# Designing a nanobody against Pelotomaculum FliS

The target, flagellar secretion chaperone FliS (possibly one domain of it): MNSDNPYNKYRKNAVITANQPQLAEMLYTGAVKFIRQAISHVKNDNKQEAHNAIIRAQEIFEYLAETLNEKADIAFNLAHLYDYSYRRLVDANIAKDAEILKEVLGLAESLRDTWHEARQIVAEESEHADNADKLV

The starting nanobody, numbered sequentially along its chain: QVQLQESGGGLVQPGGSLRLSCAASGTVATRRIMGWYRQAPGKERELVASIYNDYLPIYAESVEGRFTISRDNVKNTLYLQMNSLKPEDTAMYYCRDFDRNSWGQGTQVTVSS

Folding the sequences together gives this model.
Amino acid sequence: MNSDNPYNKYRKNAVITANQPQLAEMLYTGAVKFIRQAISHVKNDNKQEAHNAIIRAQEIFEYLAETLNEKADIAFNLAHLYDYSYRRLVDANIAKDAEILKEVLGLAESLRDTWHEARQIVAEESEHADNADKLV
Amino acid sequence: QVQLQESGGGLVQPGGSLRLSCAASGTVATRRIMGWYRQAPGKERELVASIYNDYLPIYAESVEGRFTISRDNVKNTLYLQMNSLKPEDTAMYYCRDFDRNSWGQGTQVTVSS
């Protein structure tokens, strides 16, 4: 039913053309974890721990940007989103600002959920697909 | 040319521990991210742990708290310490170098009483 809407097709194409879709989802999950930790540390006035957690999230977005498959249809949009997320995390770390962290958390959660759903759609439709794609 | 060689698999009782090793040949000091996959019978190969450089490990929820990924850049070796093993951890475990898109041949882990 909803697998035919243009948004699902767009998300599915991003997963099919991604070099490493399982790694991308794991990295988004890690970013969510570290940003949640950072928010908790900011609220508890644990500045060193907040810094450490924010740096971990920044490193994840840096890696995602460095390894982006530029041939993917949405690569330009992902590059901008990764760069934005990185820069906002820098801002959050300078200000120890939980509201900026919550903004980036929402972006990371959206990326994780979008990738997870798109991988499920691709898995359901690839019963006889090229076996080489299953090793990505 | 880079080759990956896993070792350390075997048969272990539930609750036990194993340490997997993945020796990398060639010059790999600049590898940025490596990881461990596993494939249980009848299931798709799944990524269970990754490490960026030697200090940023990230885990699948199913193994977090029980598995520890690490690497030794001097020995060019990736490790997976597996504690509190469960029967559902039974699988062929594969080492992967994500930057070079290379795989090892796998090492079998069987958790059974």

All structures and binding outcomes here are computed predictions, not measurements.

## R32I/L56S

For predicted binding, is R32I/L56S an upgrade or a downgrade? A large downgrade. In the starting binder, R32 in CDR1 forms a salt bridge with target E66, and L56 in CDR2 packs against target F34 and R56. Isoleucine lacks the charge and serine lacks the hydrophobic bulk. No reliable pose emerges, and either edit could be responsible.

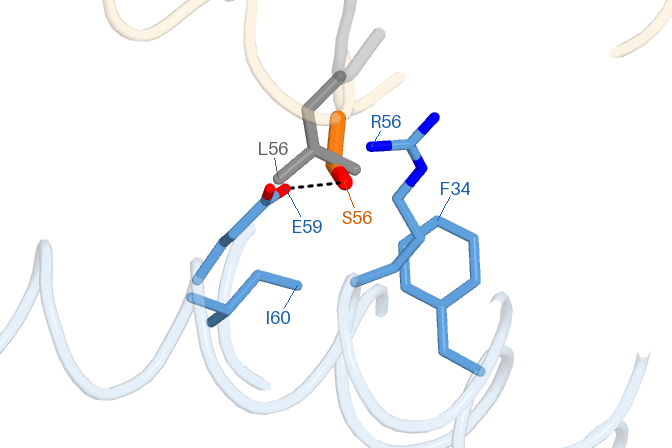
L56S beside target F34, R56, E59 and I60, with the old side chain gray, the new one orange and target residues blue. In every panel, a dashed line is a polar contact in that particular model; some don't hold up in repeat predictions, and the text doesn't count them.

## F98A

What's the likely effect of F98A? Likely no real change in binding. In CDR3, F98 rests against target Q20 and L23, with a backbone hydrogen bond to Q20, whereas alanine only grazes them. The pose shifts: binder R45 and L47 lose their backbone bonds to target Q22, while binder Y52 gains contacts with target L27, E59 and I60, perhaps compensating. The starting design remains the current lead.

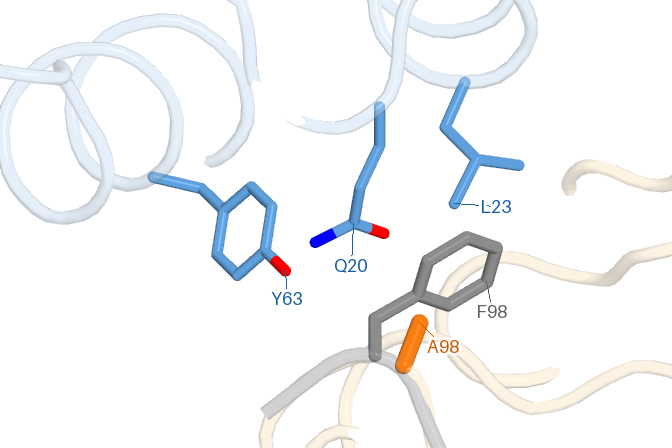
F98A with target Q20, L23 and Y63.

## I33A/I58L

What happens to binding if we go with I33A/I58L? It is predicted to improve, making this design the current lead. In CDR1, A33 keeps isoleucine's contact with target Y63 but gives up L23. In CDR2, L58 keeps target M26 and L27 but gives up I60. Binder L56 also loses target R56. These losses don't explain the gain, and neither edit can be credited alone.

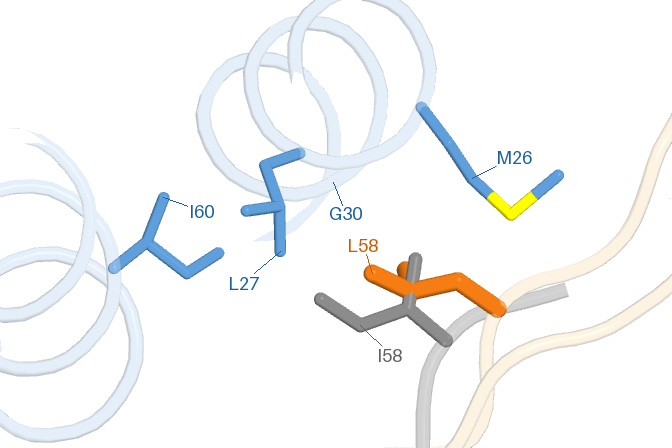
I58L with target M26, L27, G30 and I60.

## D54K

Does D54K make this nanobody a weaker binder? No, predicted binding is about unchanged, and the edit is set aside. Neither residue at this CDR2 position holds a steady target contact, which may be why reversing the charge matters little. Nearby, binder L56 regains target R56 and binder L58 reaches target F34, without evident benefit.

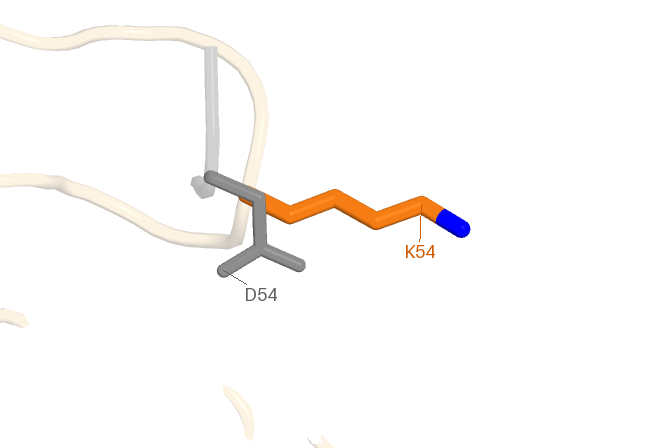
D54K, with no target residue close enough to draw.

## S50F/D54K

If the current lead acquires S50F/D54K, which direction would binding move? Upward, most likely, and both edits are carried forward. In CDR2, S50 only brushes target L23 and M26, whereas phenylalanine packs against L23, L27 and Y63. Binder K54 still has no steady partner, and the same neighboring contacts appear as with D54K alone. Since that edit was neutral, the gain points to F50, whose ring probably fills underused hydrophobic space.

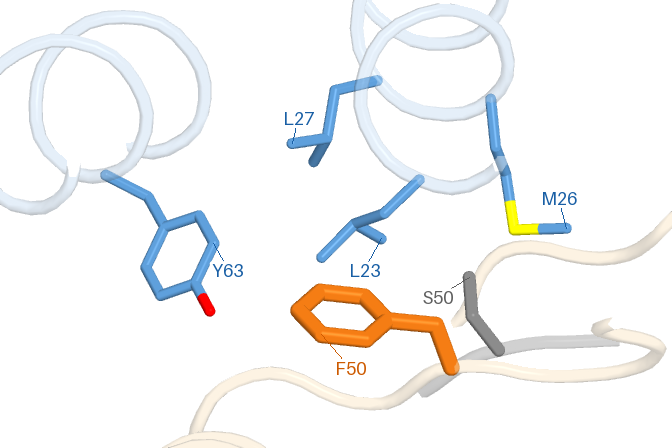
S50F with target L23, M26, L27 and Y63.

## Y55H/L58V

Is Y55H/L58V a predicted upgrade or downgrade? Neither; it is a sideways move and is not kept. In CDR2, histidine preserves tyrosine's hydrogen bonds to target R56 and E59 and its packing on E59. The shorter V58 holds target M26 and L27 but no longer reaches F34, and two framework contacts with target Q22 lapse. A smaller hydrophobic residue seems tolerable at 58.

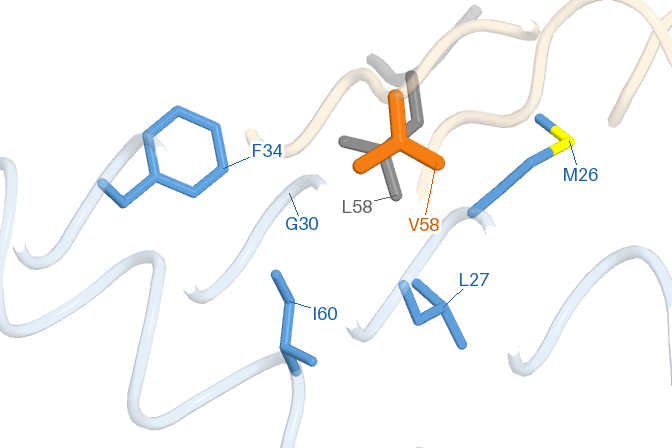
L58V with target M26, L27, G30, F34 and I60.

## Y52F/N53S

What's the likely effect of Y52F/N53S? Likely a loss in binding, so the current lead stands. Without tyrosine's hydroxyl, binder F52 keeps target E59 and Y63 and adds L27 and I60. Position 53 skims target E59 either way. However, binder F50 loses target Y63, and binder Y55 and L56 lose contacts with target R56, though Y55 now packs against it. The ring may settle in at its neighbors' expense, but neither edit is isolated.

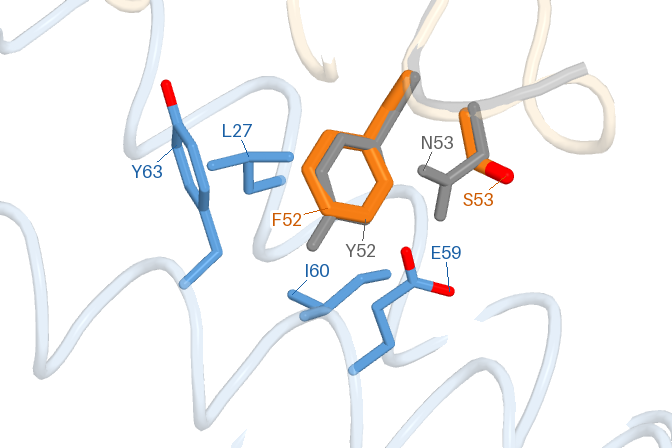
Y52F/N53S with target L27, E59, I60 and Y63, the old binder laid onto the new pose.

## L58A/F98S

What happens to binding with L58A/F98S? It is predicted to get far weaker, and the design is dropped. Binder L58 covers target M26, L27 and F34, while binder F98 covers target Q20 and L23. With both shrunk, no dependable pose is found. Removing hydrophobic surface at two sites at once is a plausible cause.

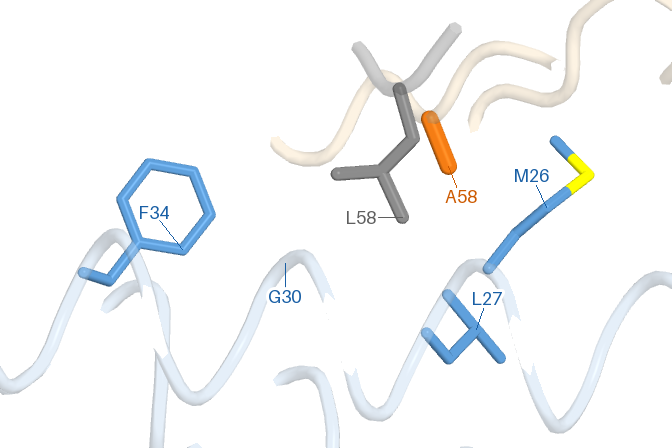
L58A with target M26, L27, G30 and F34.

## N53T

Does N53T weaken binding? No, it is expected to stay about level, leaving the current lead in place. Asparagine and threonine are both small and polar, and each makes only glancing contact with target E59, so this CDR2 edit probably has little to disturb.

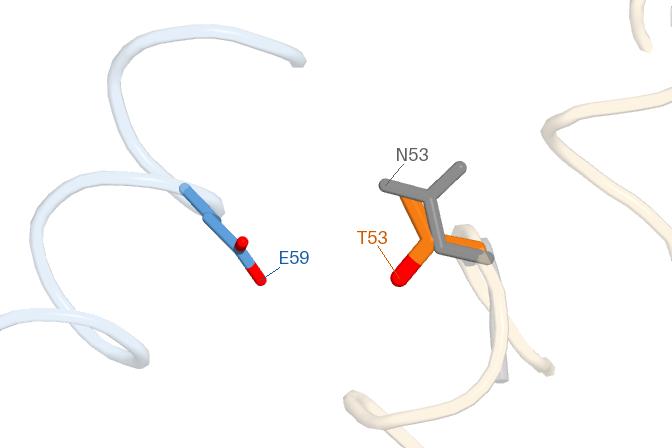
N53T beside target E59.

## R32Y/F50W

If the current lead acquires R32Y/F50W, which way would binding move? Probably nowhere, so neither edit is adopted. Binder R32 only grazes target E66 in the current lead, and tyrosine finds no steady partner. Binder W50 meets the same target L23, L27 and Y63 as phenylalanine, suggesting room for a larger ring but no clear reward.

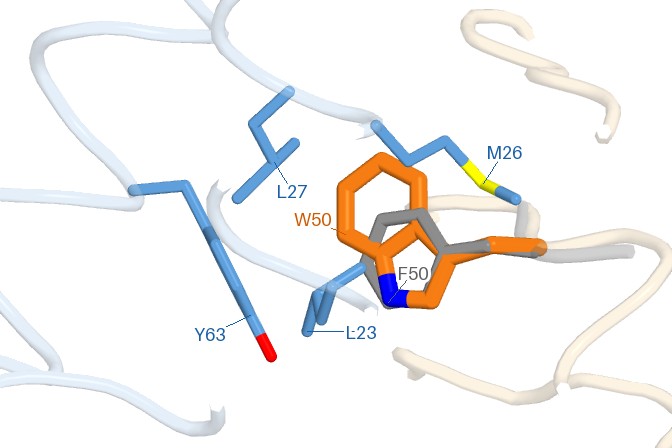
F50W with target L23, M26, L27 and Y63.

## F50L/F98S

Is F50L/F98S an upgrade or a downgrade? A predicted downgrade, which is discarded. Binder L50 keeps target L23 and L27 but trades Y63 for M26. Binder S98 makes a backbone hydrogen bond to target Q20 but loses the packing on Q20 and L23. Other CDR2 contacts rearrange, with binder L56 leaving target F34 and I60. Losing either aromatic ring could account for the decline.

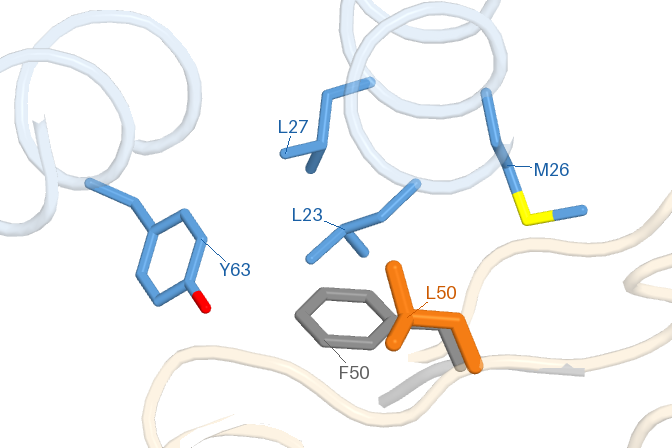
F50L with target L23, M26, L27 and Y63.

## R96K

What's the likely effect of R96K? Likely no real change in binding, and the current lead keeps arginine. Both residues hydrogen-bond from CDR3 to target Q20, so either long, positive donor appears to serve.

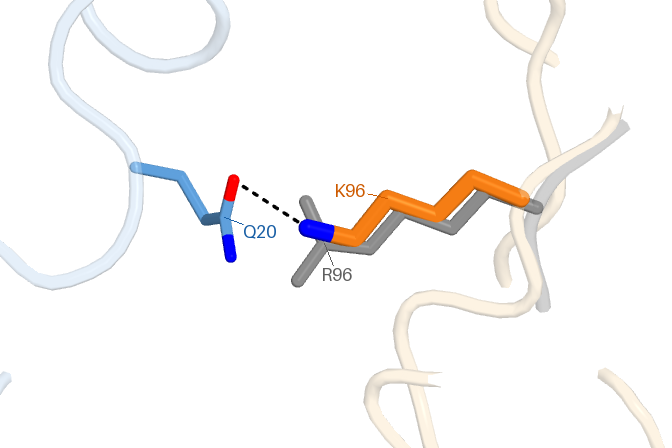
R96K beside target Q20.

## F98K

What happens to binding if we go with F98K? It becomes much weaker in the prediction, and F98 stays. Lysine still lies against target Q20 and L23, but binder R96 loses its bond to target Q20, binder R45 its bond to target Q22, and binder F50 its packing on target L27. Alanine was tolerated in the starting design, so the trouble may be more than the missing ring: a positive charge now sits by a hydrophobic patch and near binder R96.

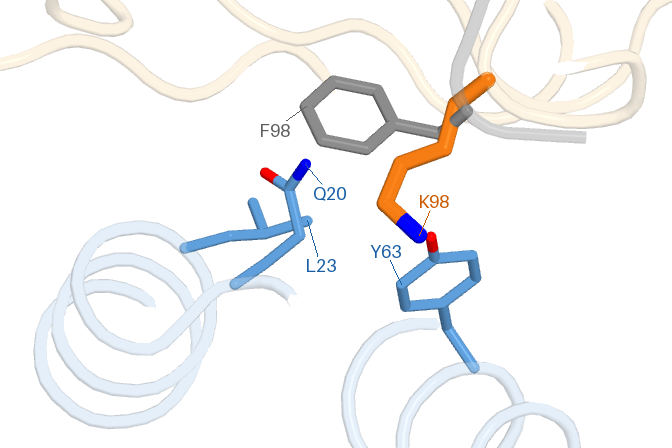
F98K with target Q20, L23 and Y63.

## Y52L

Does Y52L make this a weaker binder? No, a stronger one by prediction, and it becomes the current lead. Binder L52 packs against target E59 and Y63, as tyrosine does. Binder R32 now also leans on target Y63, while binder Y55 loses its backbone bond to target R56. A compact, flexible hydrophobic side chain may fit against this helix better than a ring.

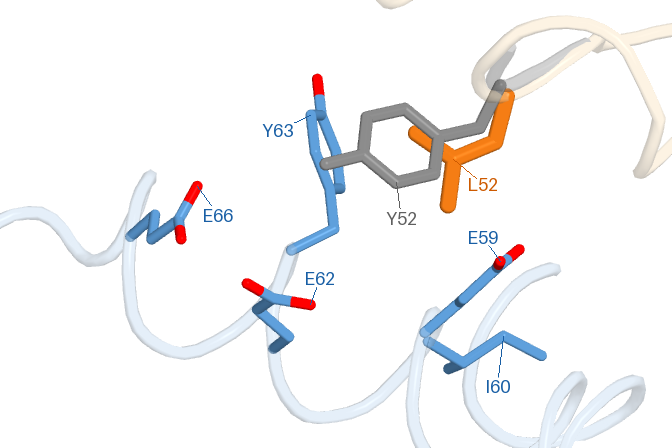
Y52L with target E59, I60, E62, Y63 and E66.

## R32N/Y55T

If the current lead acquires R32N/Y55T, where would binding go? Probably nowhere, and the edits are left out. Binder R32 packs on target Y63 and forms a salt bridge with E66, and asparagine keeps neither contact. Binder position 55 has no steady partner before or after. The salt bridge therefore looks dispensable here.

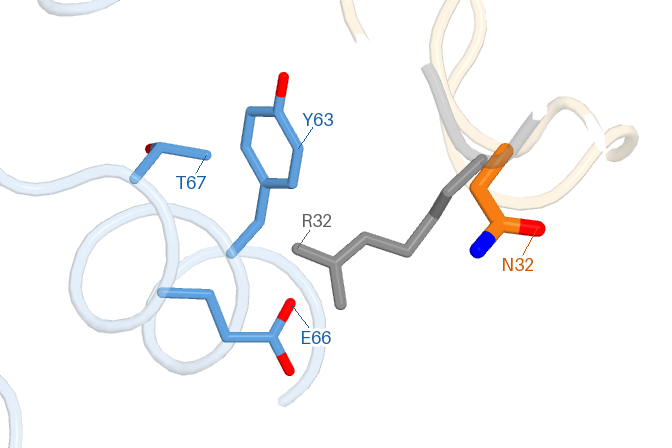
R32N with target Y63, E66 and T67.

## L52P

For predicted binding, is L52P an upgrade or a downgrade? A downgrade, so leucine stays. Binder P52 touches target Y63 but loses E59. Binder R32 leaves target Y63 and E66, and binder L56 leaves target F34, despite new contacts from binder Y55, P57 and L58. Proline's short, rigid ring probably reshapes CDR2 unfavorably.

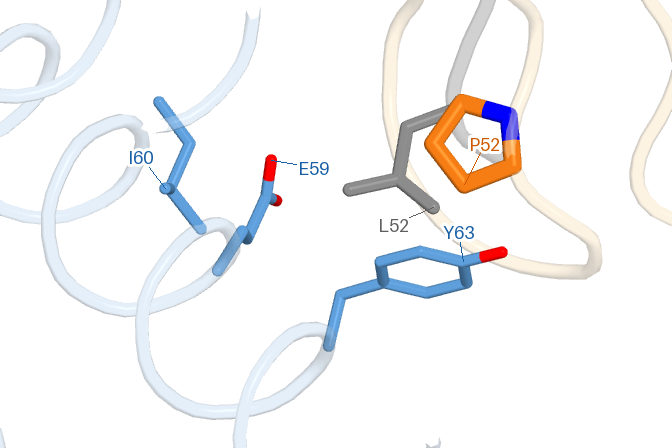
L52P with target E59, I60 and Y63.

## What FliS wants from a binder

The best design carries I33A/S50F/Y52L/D54K/I58L. It has a confidently modelled interface and is predicted to bind far better than the start.

Its sequence: QVQLQESGGGLVQPGGSLRLSCAASGTVATRRAMGWYRQAPGKERELVAFILNKYLPLYAESVEGRFTISRDNVKNTLYLQMNSLKPEDTAMYYCRDFDRNSWGQGTQVTVSS

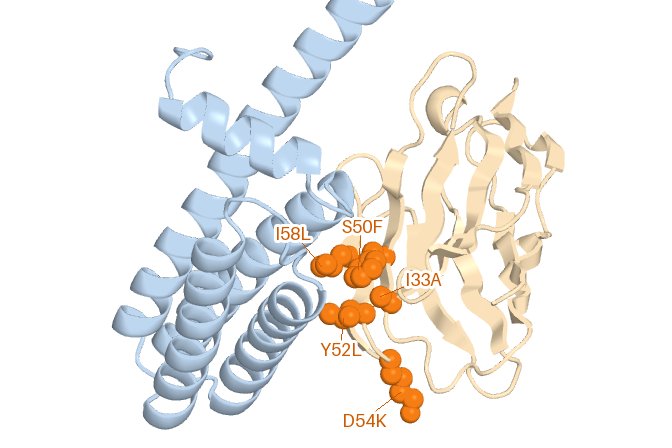
The final complex, with the target pale blue, the binder pale orange and the changed side chains as orange spheres.

The predictions favor hydrophobic cover of the target's helical face at L23, M26, L27, F34 and Y63, mostly from CDR2. They favor an aromatic residue at binder position 50, leucine at 52, and leucine or valine at 58, with alanine at 33 in the best design. Binder L56 packs on target F34 and R56, framework L47 on target Q22, L23 and M26, and F98 on target Q20 and L23.

Around this core, binder position 96 accepts arginine or lysine to bond with target Q20. The framework, never edited, adds backbone bonds from R45 and L47 to target Q22 and a salt bridge from E64 to target K33. Binder positions 32, 53, 54 and 55 each tolerate at least one substitution.

The predictions argue against lysine at binder position 98 and proline at 52. They also disfavor Y52F/N53S and the pairs that strip hydrophobic bulk from the interface: R32I/L56S, L58A/F98S and F50L/F98S.